# Side-chain replacements in an antibody Fv against a PqqD family chaperone

The site on this PqqD family peptide modification chaperone from Cyanophyceae posed a mixed chemical problem. Its strands and helices presented nonpolar side chains beside acidic residues and exposed backbone, so a binder had to cover greasy surface while still supplying hydrogen-bond partners.

Target sequence: MSVLKAAPAITVDSTVVCIGNQVSSSLEDGAVLLDLDSGVYYGLNSIGFYIWTLMKSPIRIGHLLSCLLEDYEVDPQVCEQEVLDLARSLASEGLIQVVTEACP

Starting Fv: VH: QVHLVQSGSELKKPGASVKVSCKASGYSYTDYVAKWVRQAPGQGLEWMGWIFALVDKRAYAQGFTGRFVFSLDTSVDTAFLEISSLKTEDTGIYYCATGPYPDFYIGGGDDSNRDVWGRGTLVTVSS VL: QSVLTQPPSASGTPGQSVNISCSGSSSNIGRYGVYWYQQLPGTAPKLLIYRNNQRASGVPDRFSGSKSDTSASLAISGLRSEDEADYYCATADSRLKAFLFGGGTKLTVL

Computed backbone of the complex, before any changes:
């Protein structure tokens, strides 16, 4: 059934990686990310840009959360929700994709 | 407030050149992209491309890789579109624009999607 | 024919709903966020929807966007005479390596 082709939900068990052709440039309080294929650009704050750089290589969301909780003093529940929201937004723009952990 | 002020209408003969300007206020071309869109009379919108000083890059959509040149003067926050060897089929309205700019800030940017367009510059090429 | 295909026209009466479709492919709508623009007569385009279903600032909630596979749709409920305009879908395309607009749909409110 064609209805069964919905995109997989992103959860803490998901592995994600950046896709496409982007450049970034640091600003005083964050970064600008430009997708060279679309000409669309995005603003990221410092934490968002750090998350983006971690997604340059395949990374499980749970591991990414562990990295953030070691580096920042944030509420773990809030951190999890905000990371999942960011990942879902990035995926909806075609900037990241979900991959399988077992795939070489 | 972001404003984009474009130069006035142009009437040109085939073979001439034209340079359309787009001056920004509340928006710095030092840090942000300038985008260009064409609309021929009675037709739809055509994406032309962008220029972005912060990464020292520009890109032109297919069909705009020859006679069309984007440039910036960041000292006065002005973007330019220059069209050389004008043809009658270049007649149309040329828009500059900022957006779209989706916000990915953690902790929530407000709804500051800064989709701002100039009013357009009519270029008429007629013999 | 445009890479992103829209019906050339659509119509409705005040208070009704209308959907405007946008058909593409896996290299564009199937991969990238879809944007919707409104162009009122004699004016510059204005962003309505970004990232498939997010309303731009100041856009009433009677405008909504959706996407399924390689197609997108703009829904306008509670039609008003001021909604009479041209509507464009837009997205990136990985093969063309560019942003692009659909051919546009002229909406008439009867």
């Amino acid at each position: 059934m064609s209805v069964l082709k919905a995109a997989p939900a992103i959860t803490v068990d998901s592995t994600v990686v950046c896709i496409g052709n982007q450049v970034s440039s640091s600003l005083e309080d964050g970064a600008v990310l430009l997708d060279l294929d679309s000409g669309v650009y995005y603003g990221l704050n410092s934490i968002g840009f750090y998350i983006w750089t971690l997604m340059k290589s395949p990374i499980r969301i749970g591991h990414l959360l562990s990295c953030l909780l070691e580096d920042y003093e944030v509420d773990p529940q809030v951190c999890e929700q905000e990371v999942l929201d960011l990942a879902r937004s990035l995926a909806s723009e075609g900037l990241i994709q979900v991959v399988t952990e077992a795939c070489p | 407030q972001v404003h984009l002020v474009q130069s006035g209408s142009e009437l040109k003969k085939p073979g001439a050149s034209v340079k359309v300007s787009c001056k920004a206020s509340g928006y710095s071309y030092t840090d942000y992209v300038a985008k260009w869109v064409r609309q021929a009379p009675g037709q739809g919108l055509e994406w032309m491309g962008w220029i972005f000083a912060l990464v020292d890059k520009r890109a032109y959509a297919q069909g705009f890789t020859g006679r069309f040149v984007f440039s910036l003067d960041t000292s006065v926050d002005t973007a330019f579109l220059e069209i050389s060897s004008l043809k009658t089929e270049d007649t149309g309205i040329y828009y500059c624009a900022t957006g779209p700019y989706p916000d990915f800030y953690i902790g929530g940017g407000d709804d500051s999607n800064r989709d701002v367009w100039g009013r357009g510059t009519l270029v008429t090429v007629s013999s | 024919q445009s890479v992103l295909t829209q019906p050339p026209s659509a119509s409705g009466t005040p208070g009704q709903s209308v959907n405007i479709s946008c058909s593409g492919s896996s290299s564009n709508i199937g991969r990238y966020g879809v944007y919707w623009y409104q162009q009122l007569p004699g004016t510059a385009p204005k962003l309505l929807i970004y990232r498939n279903n997010q309303r731009a600032s100041g856009v009433p909630d009677r405008f909504s966007g959706s996407k399924s596979d390689t197609s997108a749709s703009l829904a306008i409920s509670g039609l008003r005479s001021e909604d009479e305009a041209d509507y464009y879908c837009a997205t990136a395309d990985s093969r063309l390596k560019a942003f692009l607009f659909g051919g546009g749909t002229k909406l008439t409110v009867l």

All structures and binding changes were computed, and none was checked by measurement. Numbering is sequential along each chain. Binder residues are marked VH or VL, and unmarked residues belong to the target.

In the starting model, CDR-H2 lay against the strand residues Val23, Val32 and Leu34. CDR-H3 ran past Tyr42 and Gly43 toward the helices, while VL met the regions around Asp37 and Glu93.

1. The first variant, with leucine in place of VH Phe52, serine in place of VH Asp103, tyrosine in place of VH Phe104 and methionine in place of VL Tyr35, was predicted to bind far more weakly than the start. No reliable pose emerged, leaving the cause uncertain. VH Phe104 had rested against Leu44, Leu86 and Leu90, where a hydroxyl may be unwelcome, and VL Tyr35 had hydrogen-bonded to Glu93.

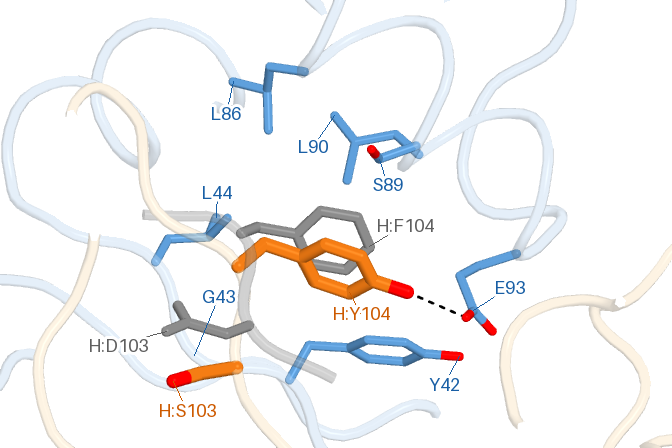
Tyrosine in place of VH Phe104 and serine in place of VH Asp103 near Tyr42, Gly43 and Leu90, with old side chains gray, new ones orange and target residues blue. In every panel, a dashed line is a polar contact in that particular model; the text follows the consensus of the predictions, so the two can differ.

2. Valine in place of VH Asp31, serine in place of VH Lys35, tyrosine in place of VH Leu54 and valine in place of VH Pro100 looked neutral for predicted binding. The hydrogen bond from VH Lys35 to the Gly39 backbone disappeared, and packing on Leu27, Val32 and Val40 faded, while VH Phe104 gained Leu95. The lost contacts may have been dispensable or offset. The start remained the running best.

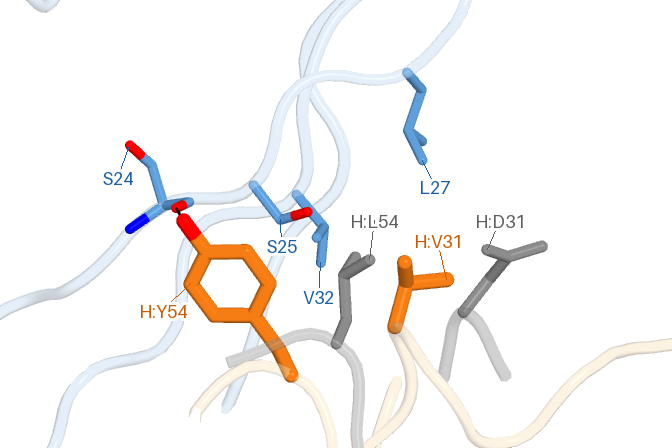
Tyrosine in place of VH Leu54 and valine in place of VH Asp31, with Ser25, Leu27 and Val32.

3. Phenylalanine in place of each of VH Val55, VH Tyr101 and VH Ile106, with asparagine in place of VH Tyr105, gave a gain in predicted affinity. VH Val55 had reached only Val23, whereas the ring also covered Ser24, Ser25, Val32 and Leu34. VH Phe106 kept Ile47, Ile51 and Glu82 and exchanged Leu86 for Cys79 and Val83. VH Asn105 hydrogen-bonded to the Asn45 backbone, VH Pro102 gained a backbone bond to Gly43, and VH Phe101 packed as before. Fuller nonpolar coverage and backbone pairing plausibly both helped, and all four replacements were carried forward.

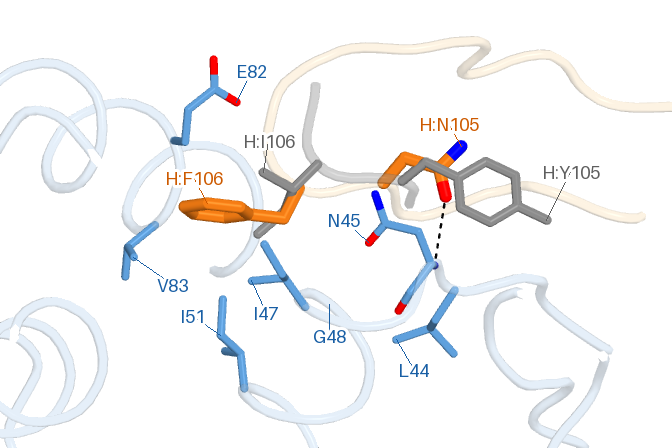
Phenylalanine in place of VH Ile106 and asparagine in place of VH Tyr105, with Asn45, Ile47, Ile51 and Val83.

4. For glutamine in place of VH Phe104, serine in place of VL Gly33, lysine in place of VL Arg51 and methionine in place of VL Phe99, the prediction was a decline from the running best. The glutamine lay along Gly43, Leu44 and Asn45, abandoning Leu86, Leu90 and Leu95, probably because an amide suits that leucine cluster poorly. VL Lys51 and VL Met99 only grazed the target, and new hydrogen bonds apparently did not compensate.

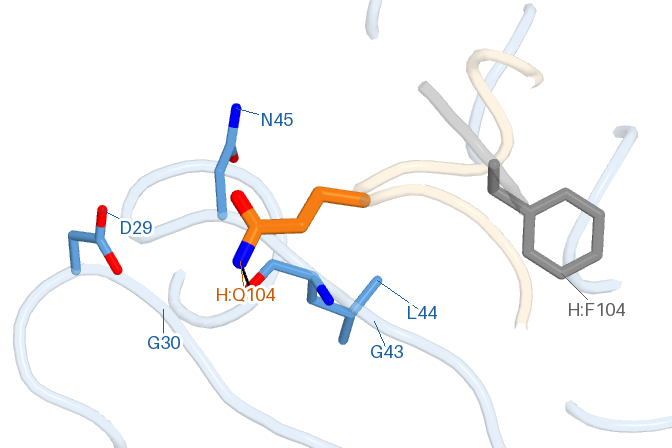
Glutamine in place of VH Phe104 near Gly43, Leu44 and Asn45, with the old binder laid onto the new pose.

5. With leucine in place of VH Phe104 and alanine in place of VL Gly33, modelled affinity came out ahead of the running best. Leucine touched fewer residues than the ring but kept Tyr42, Leu44, Ser89, Leu90 and the backbone bond to Gly43. Alanine preserved the backbone bond to Ser92 and added packing on Glu93. An easier fit, the added methyl group or both could explain the gain. Both replacements were retained.

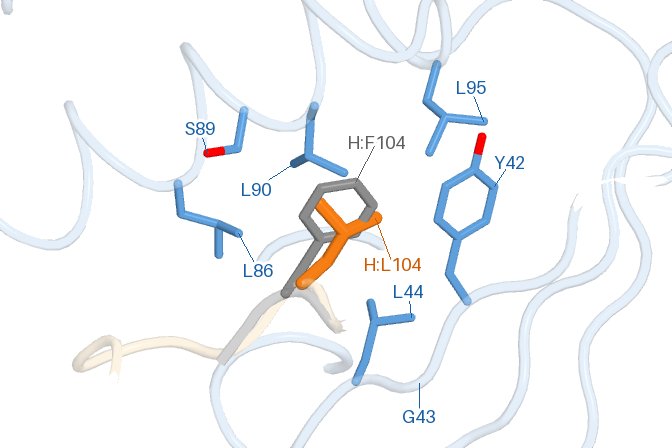
Leucine in place of VH Phe104, with Tyr42, Leu44 and Leu90.

6. Leucine in place of VH Phe55, histidine in place of VH Asp103, serine in place of VH Asn105 and serine in place of VL Ala33 weakened predicted binding. VH Leu55 lost Ser24 and Val32, suggesting that it covered the strands less well. VL Ser33 hydrogen-bonded to Glu93 but gave up the Ser92 backbone bond. VH Ser105 kept the Asn45 contacts, and VH His103 settled against Gly43.

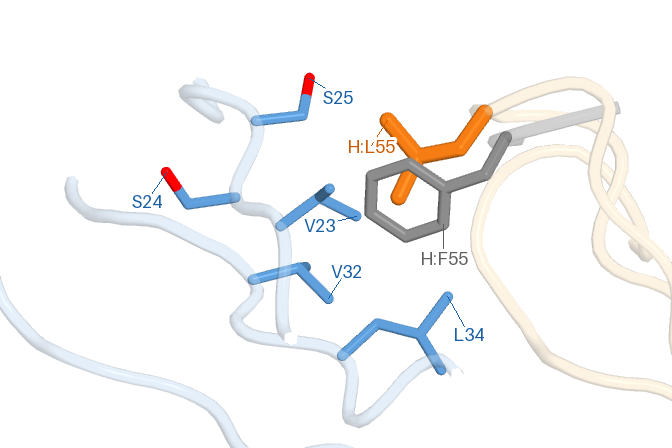
Leucine in place of VH Phe55, with Val23, Ser25, Val32 and Leu34.

7. Valine in place of VH Pro102 with arginine in place of VL Lys97 looked like a step backward in computed affinity. The valine added a backbone bond to Tyr41 and the arginine a salt bridge to Asp37. However, the proline's packing on Val40 was lost, and VH Leu104 came away from Ser89 and Leu90. That packing may have been worth more than the polar gains.

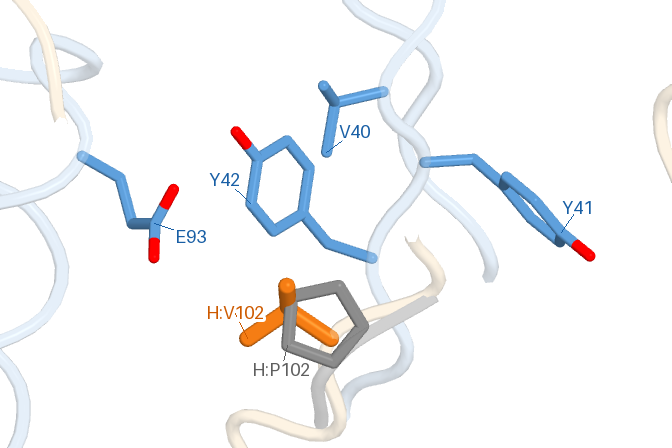
Valine in place of VH Pro102, with Val40, Tyr41 and Tyr42.

8. Asparagine in place of both VH Tyr27 and VH Phe106, leucine in place of VH Phe55 and methionine in place of VH Leu104 produced a large loss in predicted affinity. VH Asn106 merely brushed Glu82, vacating the pocket lined by Ile47, Ile51, Cys79 and Val83, which was a likely cost. The hydrogen bond from VH Tyr27 to Tyr41 also vanished, and VH Leu55 again covered less surface. The methionine kept the contacts of VH Leu104.

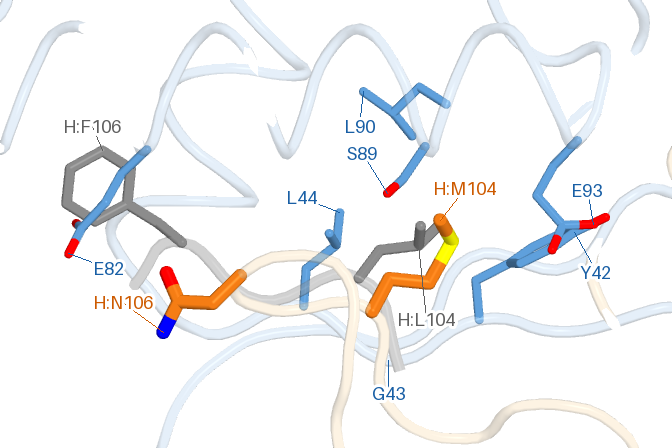
Methionine in place of VH Leu104 and asparagine in place of VH Phe106, with Tyr42, Glu82 and Leu90.

9. For serine in place of both VH Leu54 and VH Leu104, glycine in place of VH Phe106 and methionine in place of VL Ala33, the prediction was a steep decline. The complex could not be modelled with confidence, so the new contacts were unknown. Removing both nonpolar side chains that CDR-H3 had set against the helices was a plausible cause.

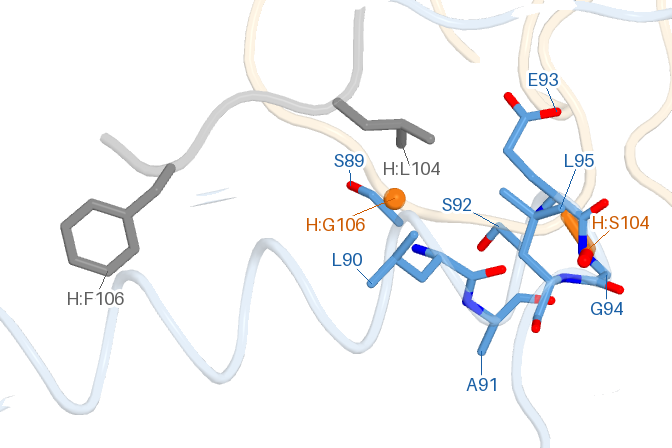
Serine in place of VH Leu104 and glycine in place of VH Phe106, laid onto the earlier pose, with Ser89, Leu90 and Glu93.

10. With aspartate in place of VH Leu104, leucine in place of VH Phe106, valine in place of VL Tyr32 and proline in place of VL Ala33, expected affinity fell far behind the running best. Again there was no dependable pose. In the earlier geometry, aspartate would put a charge beside Leu44 and Leu90, and proline, lacking an amide hydrogen, might disrupt pairing with Ser92.

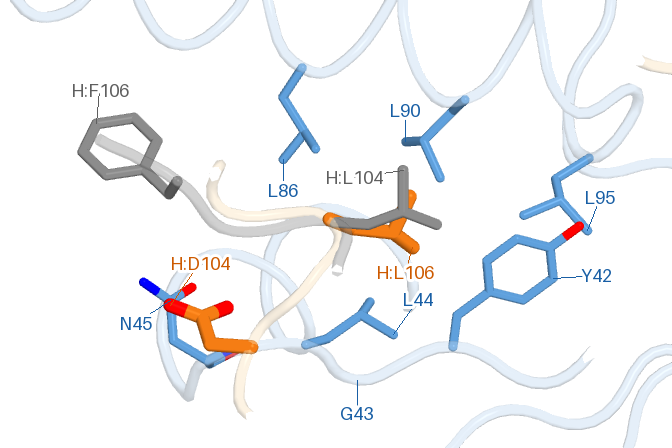
Leucine in place of VH Phe106 and aspartate in place of VH Leu104, laid onto the earlier pose, with Leu44, Leu86 and Leu90.

11. Alanine in place of VH Val33, glutamine in place of VH Asp103, isoleucine in place of VH Leu104 and tryptophan in place of VL Phe99 improved predicted binding. VH Ala33 stayed against Tyr41 and added a hydrogen bond to it through its own backbone. VH Ile104 kept Tyr42, Leu90 and the Gly43 bond but lost Leu44 and Ser89. VH Gln103 and VL Trp99 matched their predecessors' contacts, so the contacts explained the gain only partly. This variant became the running best.

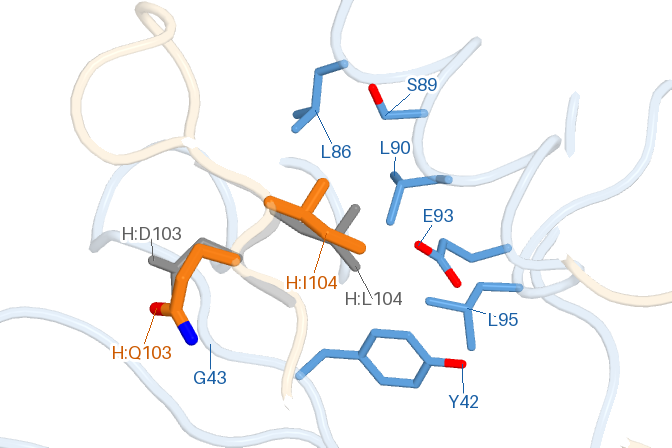
Isoleucine in place of VH Leu104 and glutamine in place of VH Asp103, with Tyr42, Gly43 and Leu90.

12. Phenylalanine in place of VH Ile104, tryptophan in place of both VL Arg31 and VL Ala98, and glycine in place of VL Asn52 looked like a setback for modelled binding. The phenylalanine reached more residues than isoleucine, and VL Trp98 kept the backbone bond to Asp37. However, the hydrogen bond from VL Arg31 to Gly94 disappeared, as did the salt bridge from VL Arg51 to Glu93. These polar losses may have outweighed any added packing.

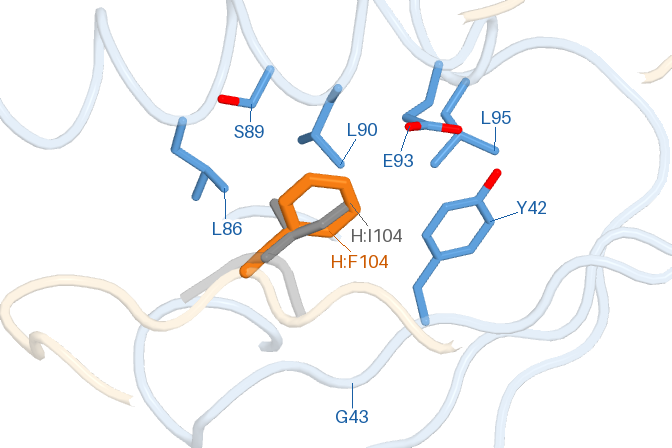
Phenylalanine in place of VH Ile104, with Tyr42, Leu86, Leu90 and Leu95.

13. Valine in place of VH Phe55, aspartate in place of VH Gln103, tyrosine in place of VH Asn105 and glycine in place of VL Ala33, all returns to starting residues, gave a large loss in computed affinity. VH Val55 made no lasting contact, and its neighbours VH Leu54 and VH Lys57 lost their packing, suggesting that the ring had helped seat CDR-H2. The bond from VH Asn105 to Asn45 and the packing of VL Ala33 on Glu93 also went.

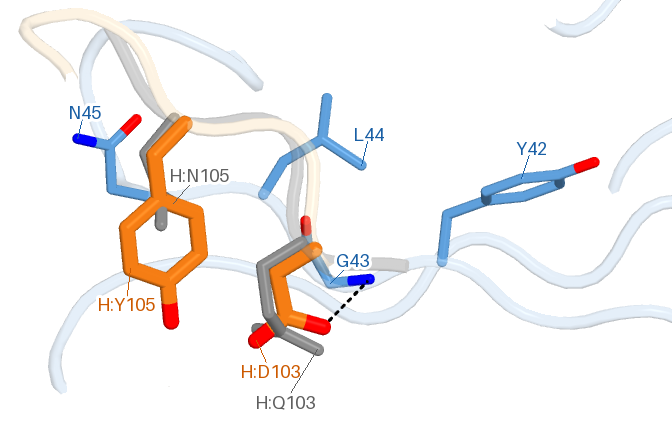
Tyrosine in place of VH Asn105 and aspartate in place of VH Gln103, with Gly43, Leu44 and Asn45.

14. For phenylalanine in place of VH Tyr32, proline in place of VH Ala33, leucine in place of VH Ile104 and arginine in place of VL Tyr32, predicted affinity showed no clear departure from the running best. The arginine formed a salt bridge with Asp35 and a hydrogen bond to the Glu93 backbone, and the leucine regained Ser89. The proline lost the hydrogen bond to Tyr41, and packing thinned at Ile19, Val32 and Val40. Gains and losses apparently cancelled, and the replacements were not kept.

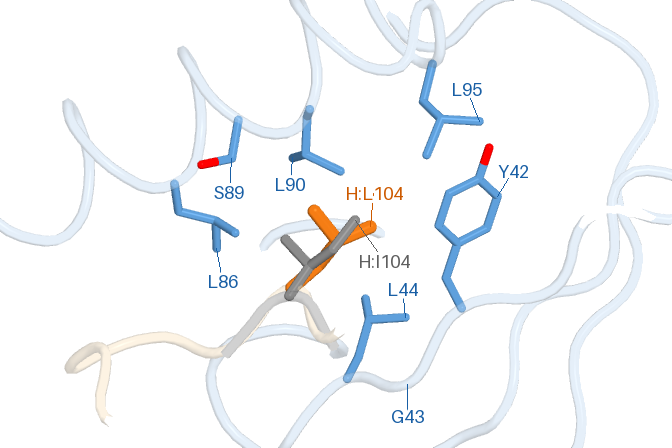
Leucine in place of VH Ile104, with Tyr42, Ser89 and Leu90.

The best design overall was variant 11, which also built on variants 3 and 5. It had a confidently modelled interface and was predicted to bind far better than the start.

Final Fv: VH: QVHLVQSGSELKKPGASVKVSCKASGYSYTDYAAKWVRQAPGQGLEWMGWIFALFDKRAYAQGFTGRFVFSLDTSVDTAFLEISSLKTEDTGIYYCATGPFPQINFGGGDDSNRDVWGRGTLVTVSS VL: QSVLTQPPSASGTPGQSVNISCSGSSSNIGRYAVYWYQQLPGTAPKLLIYRNNQRASGVPDRFSGSKSDTSASLAISGLRSEDEADYYCATADSRLKAWLFGGGTKLTVL

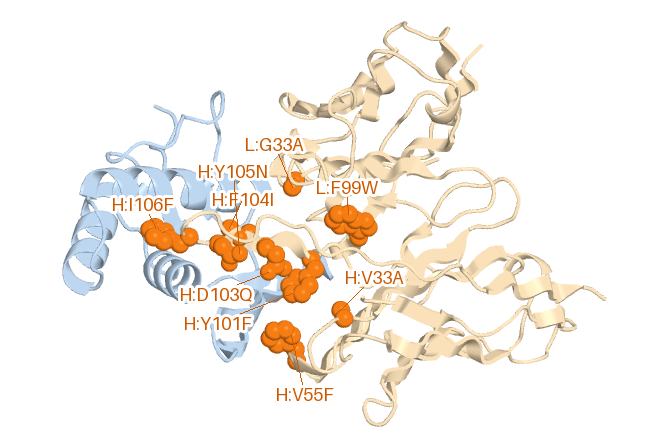
The final complex, with the target pale blue, the binder pale orange and side chains that differ from the start as orange spheres.

Because replacements always came in groups, preferences at single positions remained inferences. The predictions favored three nonpolar anchors: phenylalanine at VH 55 across the strand face, phenylalanine at VH 106 between the helices, and isoleucine or leucine at VH 104 against Tyr42 and Leu90. Around these, they favored VH Pro102 and VH Asn105 bonding to the backbone at Gly43 and Asn45, a small alanine at both VH 33 and VL 33, and arginines at VL 31 and VL 51 for Gly94 and Glu93. They disfavored variants with polar or charged residues at VH 104 or smaller side chains at VH 55 or VH 106. Added salt bridges brought no net predicted gain when packing was lost alongside them.